# Editing a minibinder along the strand of a proteinase inhibitor

We start with a minibinder of 73 residues that lays one of its strands alongside the first strand of its target, the intracellular proteinase inhibitor from Planifilum fulgidum. Nothing here comes from experiment: the structures and the effects on binding are all computed predictions.

The target: MAFRLTLENVGESPVRLTDQRARLSVGYLKEEQGVWEQELDALAGVTIPPGKSVQATATWRVDVPPGKYMVFLKGLTFSADGKQKLQDVGLGLFFVP

The starting design: GKETTTKEPPYPEIDENGDIVEVTEDIFTRDEEKKRLTVLKRQRWFDDNGKVIEVPLRHTLDYGTEEEIEKNN

Predicted starting complex, target first:
């Protein structure tokens, strides 16, 4: 299975991602414990200007039974007001054949 | 395909620095035909002068085979 994540800055100010590596994580429905995770190096240290986006890809050699799974972006961090801020995002449910 | 959208109301959180963060309404969209998930995530911070700092990011995840993902670009 392949993934392509696009982060679009829909605001009016630049978004400054830190050097920390956000992770794409797959887990069971209603549980945050992951069955697979991959760091998204393409996001580290990136500045996203207003109206622009950044993309990162991941590949998962599926090793779980068919079913519904939850996908998350974990550990996405920004520089804001001289501080590091965190955004964890549940991206939704998808079906693994 | 079926598209499903869900919204959550704003709520306050405390970050790792002890600062108040307001999480603004999130919009979740799922498109099973295109194999695409979209989340508009908004967070607000207040600096030491009370100025609002907002980071509104739209997250789009395409999943499937490389061919299926390329078709959706």

The binder's fifth strand makes backbone hydrogen bonds with target A2, R4, T6, E8 and V10. Side chains from its fourth and fifth strands cover a hydrophobic surface that includes target F3, L7, F78, V89 and L91. At one end lie the target's charged D81, K83 and K85; at the other, a binder helix rests against target A2, F3 and R4. Each step edits the running best and is compared with it.

## Step 1: D62L/Y63D

Binder D62 pairs its backbone with target R4, while Y63 lies against target F3 and F94. With both edited, the design ranks far lower. The model cannot place it reliably, so we have no new contacts to read. Putting a charge against aromatic rings is a plausible cause, but the edits are not separated.

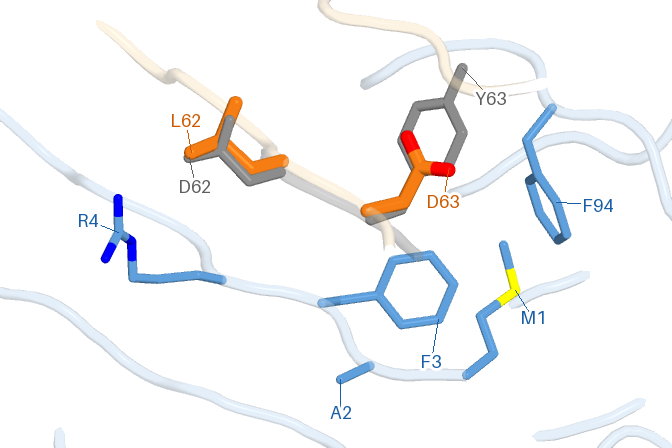
D62L/Y63D beside target F3, R4 and F94, with old side chains gray, new ones orange and target residues blue. In every panel, a dashed line is a polar contact in that particular model; the text counts only contacts that most of the models share.

## Step 2: R58S/L61K

Binder R58 forms a salt bridge with target E8 and touches V10; binder L61 nestles among target F3, L5, L24, V71 and L91. Predicted affinity decreases sharply. Serine keeps only the backbone bond, and lysine loses L5 and L24, though it bonds to the backbone of L91. Both the missing salt bridge and a charge in a greasy pocket could contribute.

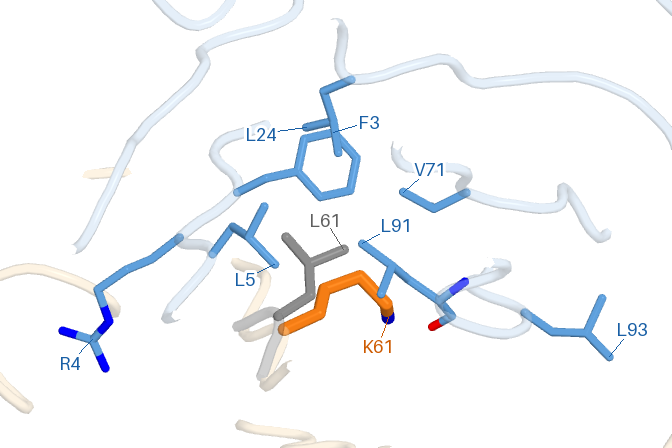
L61K among target F3, L5, L24, V71 and L91.

## Step 3: L37W

On the binder's fourth strand, L37 touches target L91 and G92. Tryptophan here makes a poorer predicted binder. It keeps those contacts and adds packing and a hydrogen bond with target L93, but elsewhere binder L61 loses target L24, and binder E70 its salt bridge to target R4. Perhaps fitting the large ring disturbs the rest.

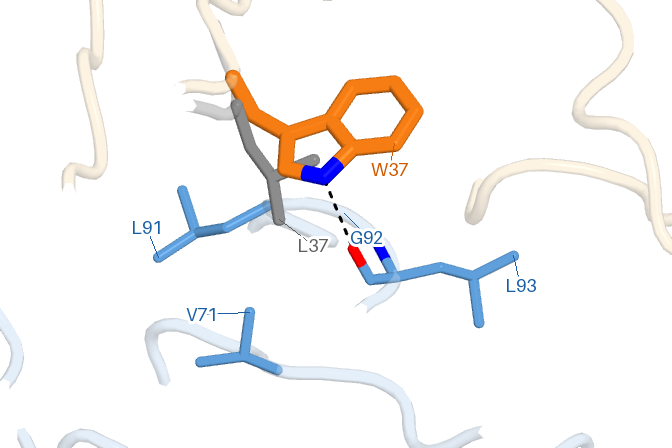
L37W next to target L91, G92 and L93.

## Step 4: V39W/I69A

Binder V39 meets target V89 and L91, and I69, in the helix, meets target A2, F3 and R4. The ranking hardly moves. Tryptophan trades L91 for target Q87, and alanine keeps only A2. Either both edits are tolerated or their effects cancel. The starting design remains the running best.

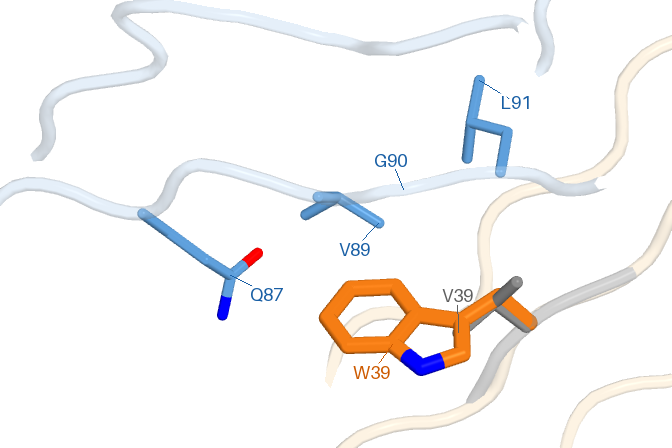
V39W near target Q87, V89 and L91.

## Step 5: I53R

Binder I53 rests against target D81. With arginine in its place, predicted affinity increases. The new side chain forms a salt bridge with D81, and nearby, binder Q43 and W45 pick up target F78 and A80, respectively. A positive charge probably suits this acidic neighbor better than a hydrocarbon does. We carry I53R forward.

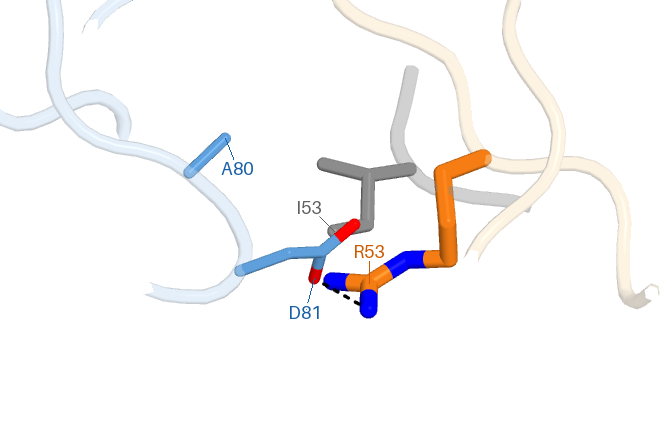
I53R beside target A80 and D81.

## Step 6: H59M

Binder H59 touches target L7 and V89 and hydrogen-bonds to Q87. The methionine version is inferior by the score. It retains L7 and V89 but loses the bond, so it seems to surrender a polar contact without reaching any further into the hydrophobic surface.

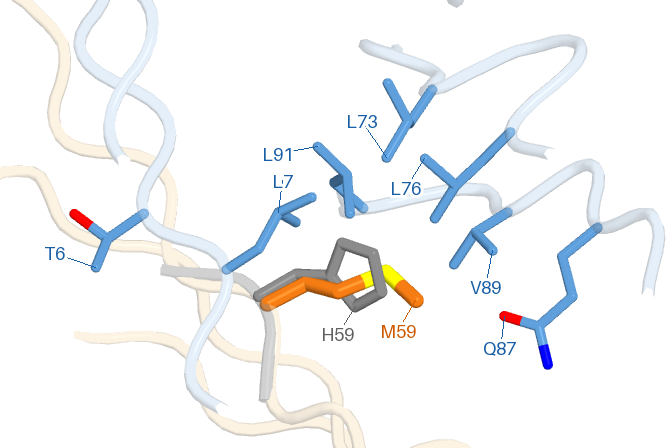
H59M among target L7, Q87 and V89.

## Step 7: L57F/E66D

Binder L57 contacts target N9, V15 and Q87, while E66 only grazes target A2. This pair ranks lower. Phenylalanine now meets target L7, V15, L76 and F78, and aspartate stays at the fringe. Binder Q43 and W45 both lose F78, so the ring may displace its neighbors, although we cannot assign the loss to either edit.

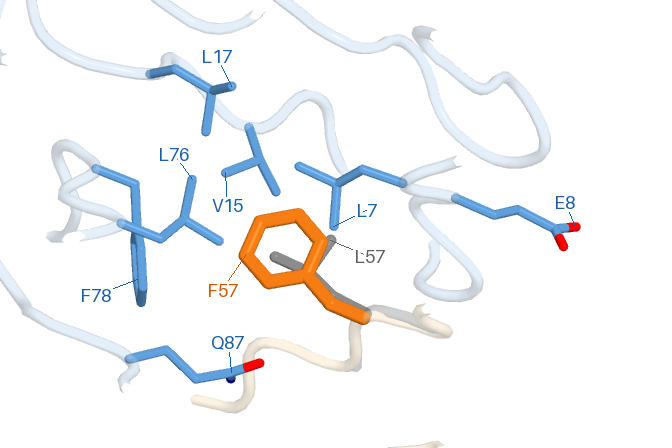
L57F among target L7, V15, L76 and F78.

## Step 8: L57K

Now the same leucine, beside target N9, V15 and Q87, becomes lysine. Predicted affinity is essentially unchanged. Lysine runs along target L7, V15 and F78 and hydrogen-bonds to Q87. Its long hydrocarbon stem presumably stands in for leucine. The edit is not kept.

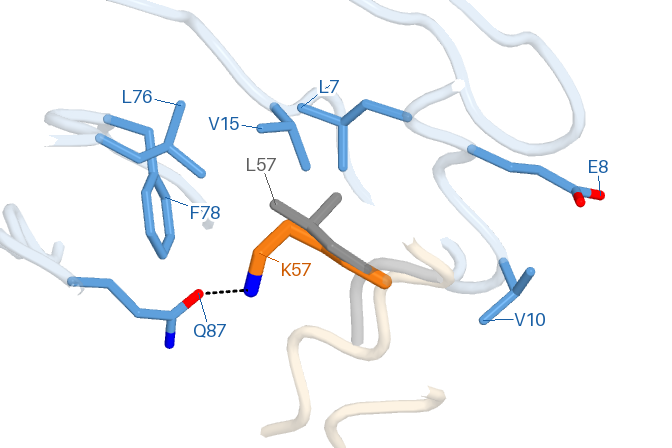
L57K with target L7, V15, F78 and Q87.

## Step 9: R58L

We return to binder R58, with its salt bridge to target E8 and its contact with V10. Leucine leaves the design less likely to bind, by the model. The backbone bond to E8 survives, but both side-chain contacts go, suggesting that this position contributes more than strand pairing.

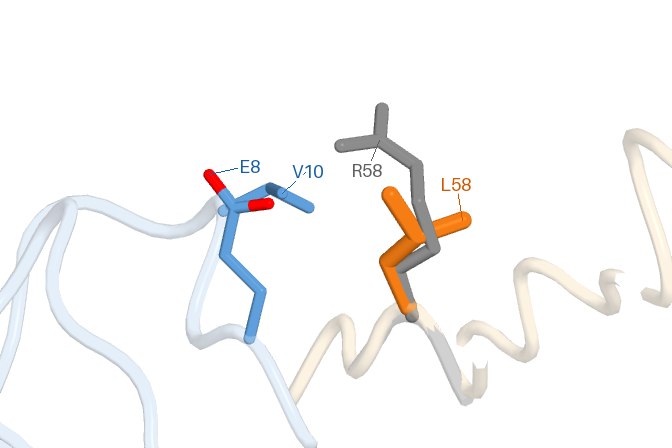
R58L opposite target E8 and V10.

## Step 10: K41N/R58S

Binder K41 lies across target Q87 and V89, and R58 engages target E8 and V10. The result is a far poorer predicted binder. Asparagine exchanges its predecessor's packing for a hydrogen bond to Q87, while binder H59 loses its own bond to that residue. Serine holds only the backbone pairing. Losing arginine probably hurts again, but K41N may share the cost.

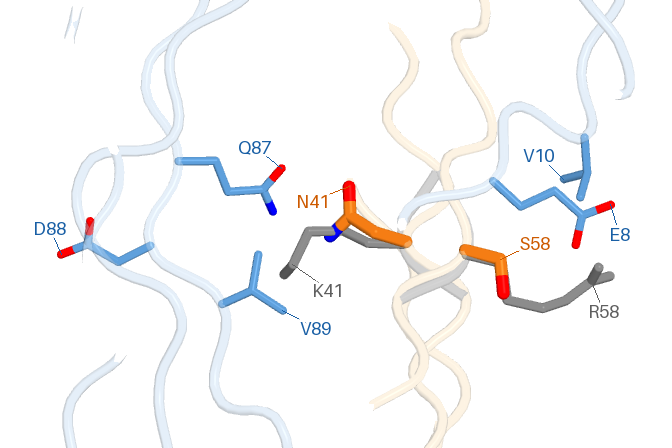
K41N/R58S with target E8, V10, Q87 and V89.

## Step 11: K41E/H59F

Binder K41 and H59 both contact target Q87 and V89, and the histidine also touches target L7. By the score, this design is far inferior. Phenylalanine reaches target L7, L73, L76, V89 and L91, but glutamate finds no lasting partner. The whole binder shifts, bringing its F28 onto target G90, L91 and G92. That rearrangement may outweigh any gain in local packing.

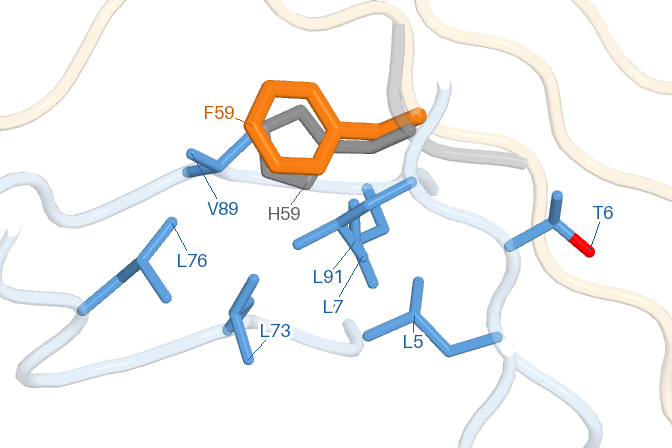
H59F among target L7, L73, L76, V89 and L91.

## Step 12: L57M

What about methionine where binder L57 meets target N9, V15 and Q87? It ranks about level with the running best, so leucine stays. Methionine keeps N9 and V15 and swaps Q87 for target L7, apparently an even trade between hydrophobic side chains of similar size.

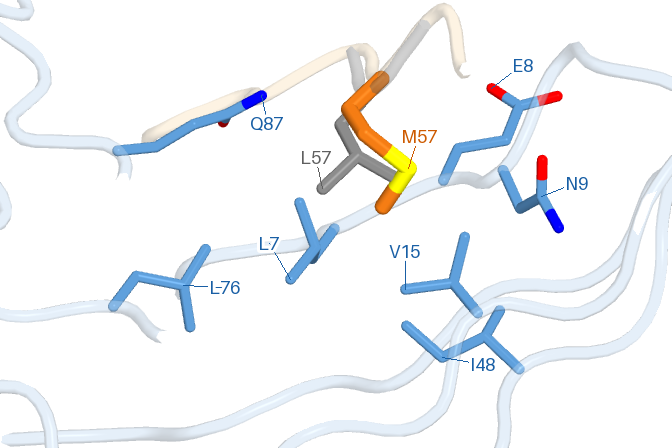
L57M near target L7, N9 and V15.

## Step 13: L61F

Binder L61 occupies the pocket lined by target F3, L5, L24, V71 and L91. With phenylalanine, predicted affinity holds steady, and the edit is left behind. The ring touches all of these except L5. The pocket seems to accept a larger hydrophobic group without rewarding it.

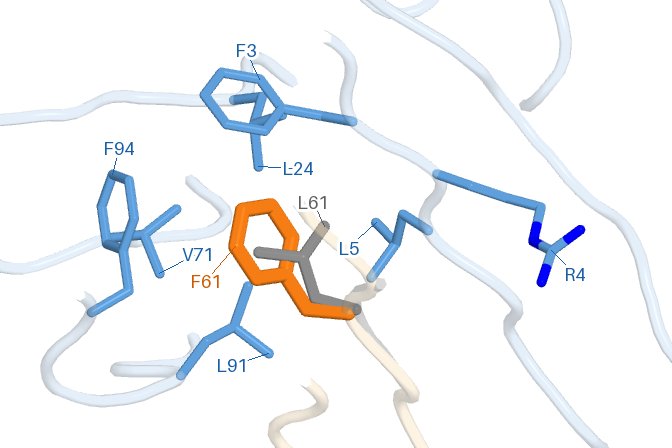
L61F among target F3, L5, L24, V71 and L91.

## Step 14: R58Y

Tyrosine now replaces the binder arginine that faces target E8 and V10. Predicted affinity decreases. The ring preserves the V10 contact and the backbone still pairs with E8, but there is no salt bridge. Taken with R58L, this points to the charge as arginine's likely contribution.

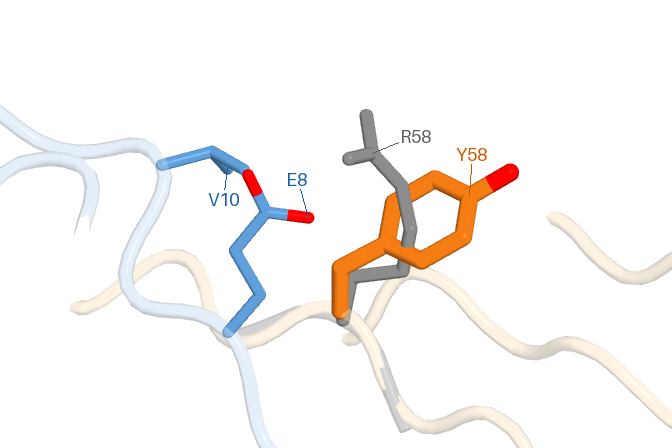
R58Y opposite target E8 and V10.

## Step 15: L57F/E66M

Binder L57 sits against target N9, V15 and Q87, and E66 just brushes target A2. The edited design is about as likely to bind, by the model, and is not adopted. Phenylalanine spreads over target L7, E8, N9, V15, L76 and F78, and methionine settles on A2, but binder R53 loses its salt bridge to target D81. Gains and losses may balance. Comparison with L57F/E66D suggests that position 66 matters somewhat, at least alongside this ring.

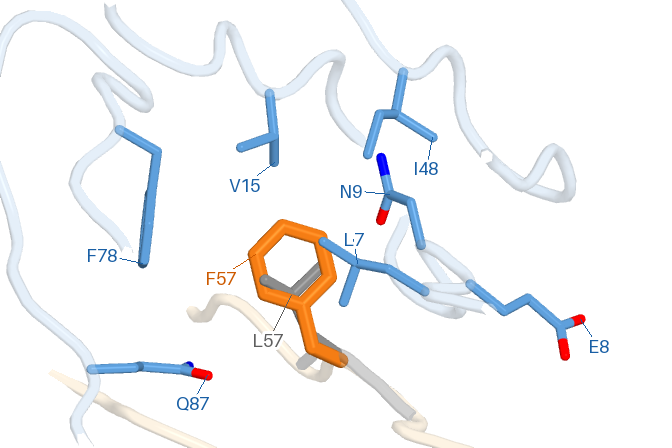
L57F with target L7, E8, N9, V15 and F78.

## Step 16: L61M/E66V

Here we edit binder L61, in the pocket around target F3 and L91, together with E66, at the edge of target A2. The score shows no real difference, so neither edit stays. Methionine keeps the pocket contacts except target V71, and valine only skims target A2 and T59. Again the pocket appears to tolerate another hydrophobic residue.

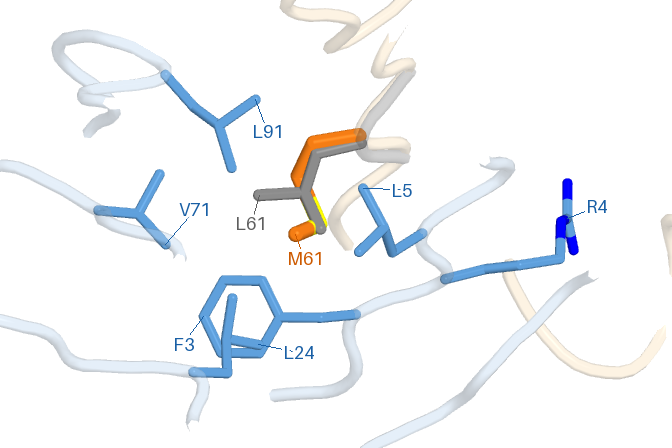
L61M among target F3, L5, L24, V71 and L91.

## Step 17: T60V/G64R

Binder T60 and G64 pair through their backbones with target T6 and A2, respectively. This design ranks much lower. Both backbone bonds persist, while farther away binder Q43 and W45 lose target F78, and W45 also loses target A80. Glycine may allow a backbone shape that arginine finds awkward, but the local contacts offer no explanation.

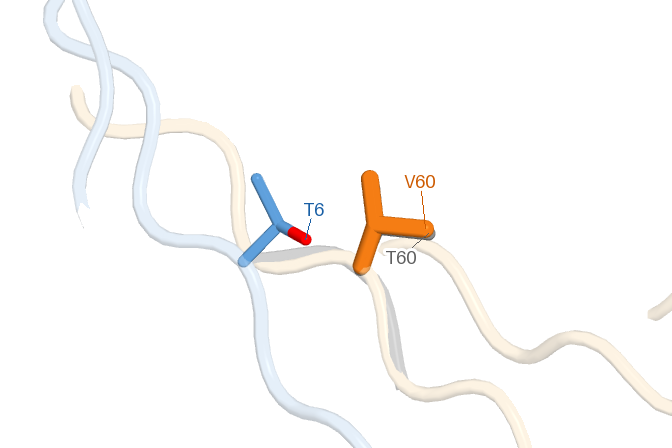
T60V beside target T6.

## Step 18: T60V

Now we edit only binder T60, the backbone partner of target T6. The design is a poorer predicted binder, though the drop is smaller than with the pair, which suggests that G64R adds a cost of its own. Valine keeps the backbone bond, while binder Q43 loses hydrogen bonds to target L86 and Q87. Why removing threonine's hydroxyl should do this is unclear.

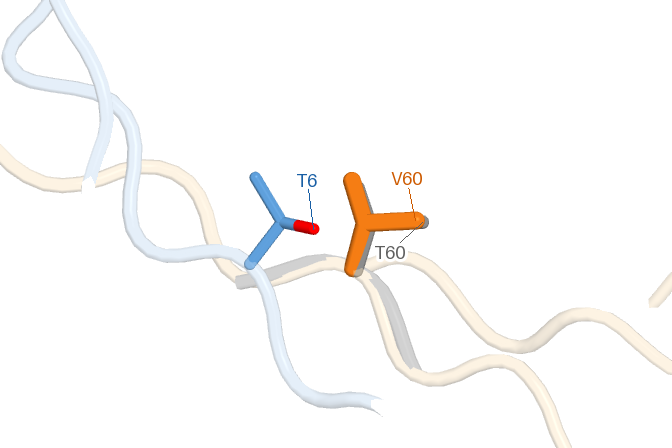
The T60V edit with target T6.

## Step 19: P56T/H59F

Binder P56 pairs its backbone with target V10 and touches V10 and G11. Binder H59 contacts target L7 and V89 and bonds to Q87. This design is a better predicted binder, and we keep both edits.

Threonine adds a backbone bond to G11, plausibly because it has the amide hydrogen that proline lacks. Phenylalanine gives up the Q87 bond but, unlike methionine, extends to target L73, L76 and L91. The ring makes the same contacts in the far inferior K41E/H59F, so its companion edit evidently matters. Neither P56T nor H59F is tested alone, and the credit belongs to the pair.

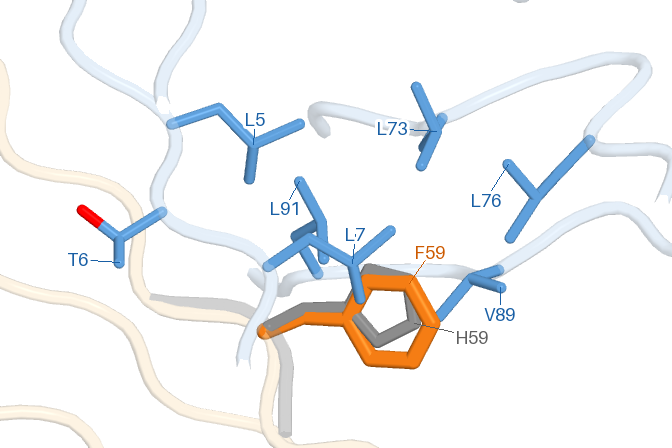
H59F surrounded by target L7, L73, L76, V89 and L91.

## The design with I53R/P56T/H59F

The overall best carries I53R/P56T/H59F. It ranks far higher than the start, and the model is confident of its interface.

Its sequence: GKETTTKEPPYPEIDENGDIVEVTEDIFTRDEEKKRLTVLKRQRWFDDNGKVREVTLRFTLDYGTEEEIEKNN

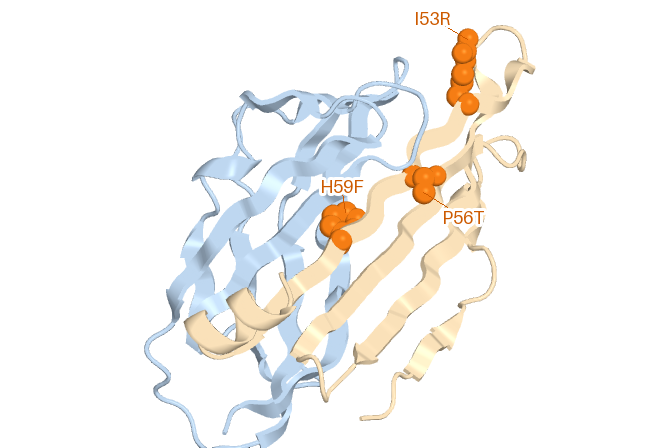
The whole complex, with the target pale blue, the binder pale orange and the I53R/P56T/H59F side chains as orange spheres.

So what does this target want? The predictions favor a binder strand paired along target A2 to G11, with hydrophobic side chains covering the adjoining surface. Binder position 61 takes leucine, phenylalanine or methionine, and Y63 covers target F3 and F94. Phenylalanine at 59 is favored together with threonine at 56, which extends the backbone pairing. Position 57 is more permissive, accepting methionine or lysine as readily as leucine.

Around that core, the predictions favor complementary charges: arginine at binder 53 for target D81, and at 58 for target E8. They argue against removing the charge at 58, and against tryptophan at 37, methionine at 59 and valine at 60. On the less direct evidence of paired edits, they also favor keeping binder K41 and G64, and keeping charges out of positions 61 and 63.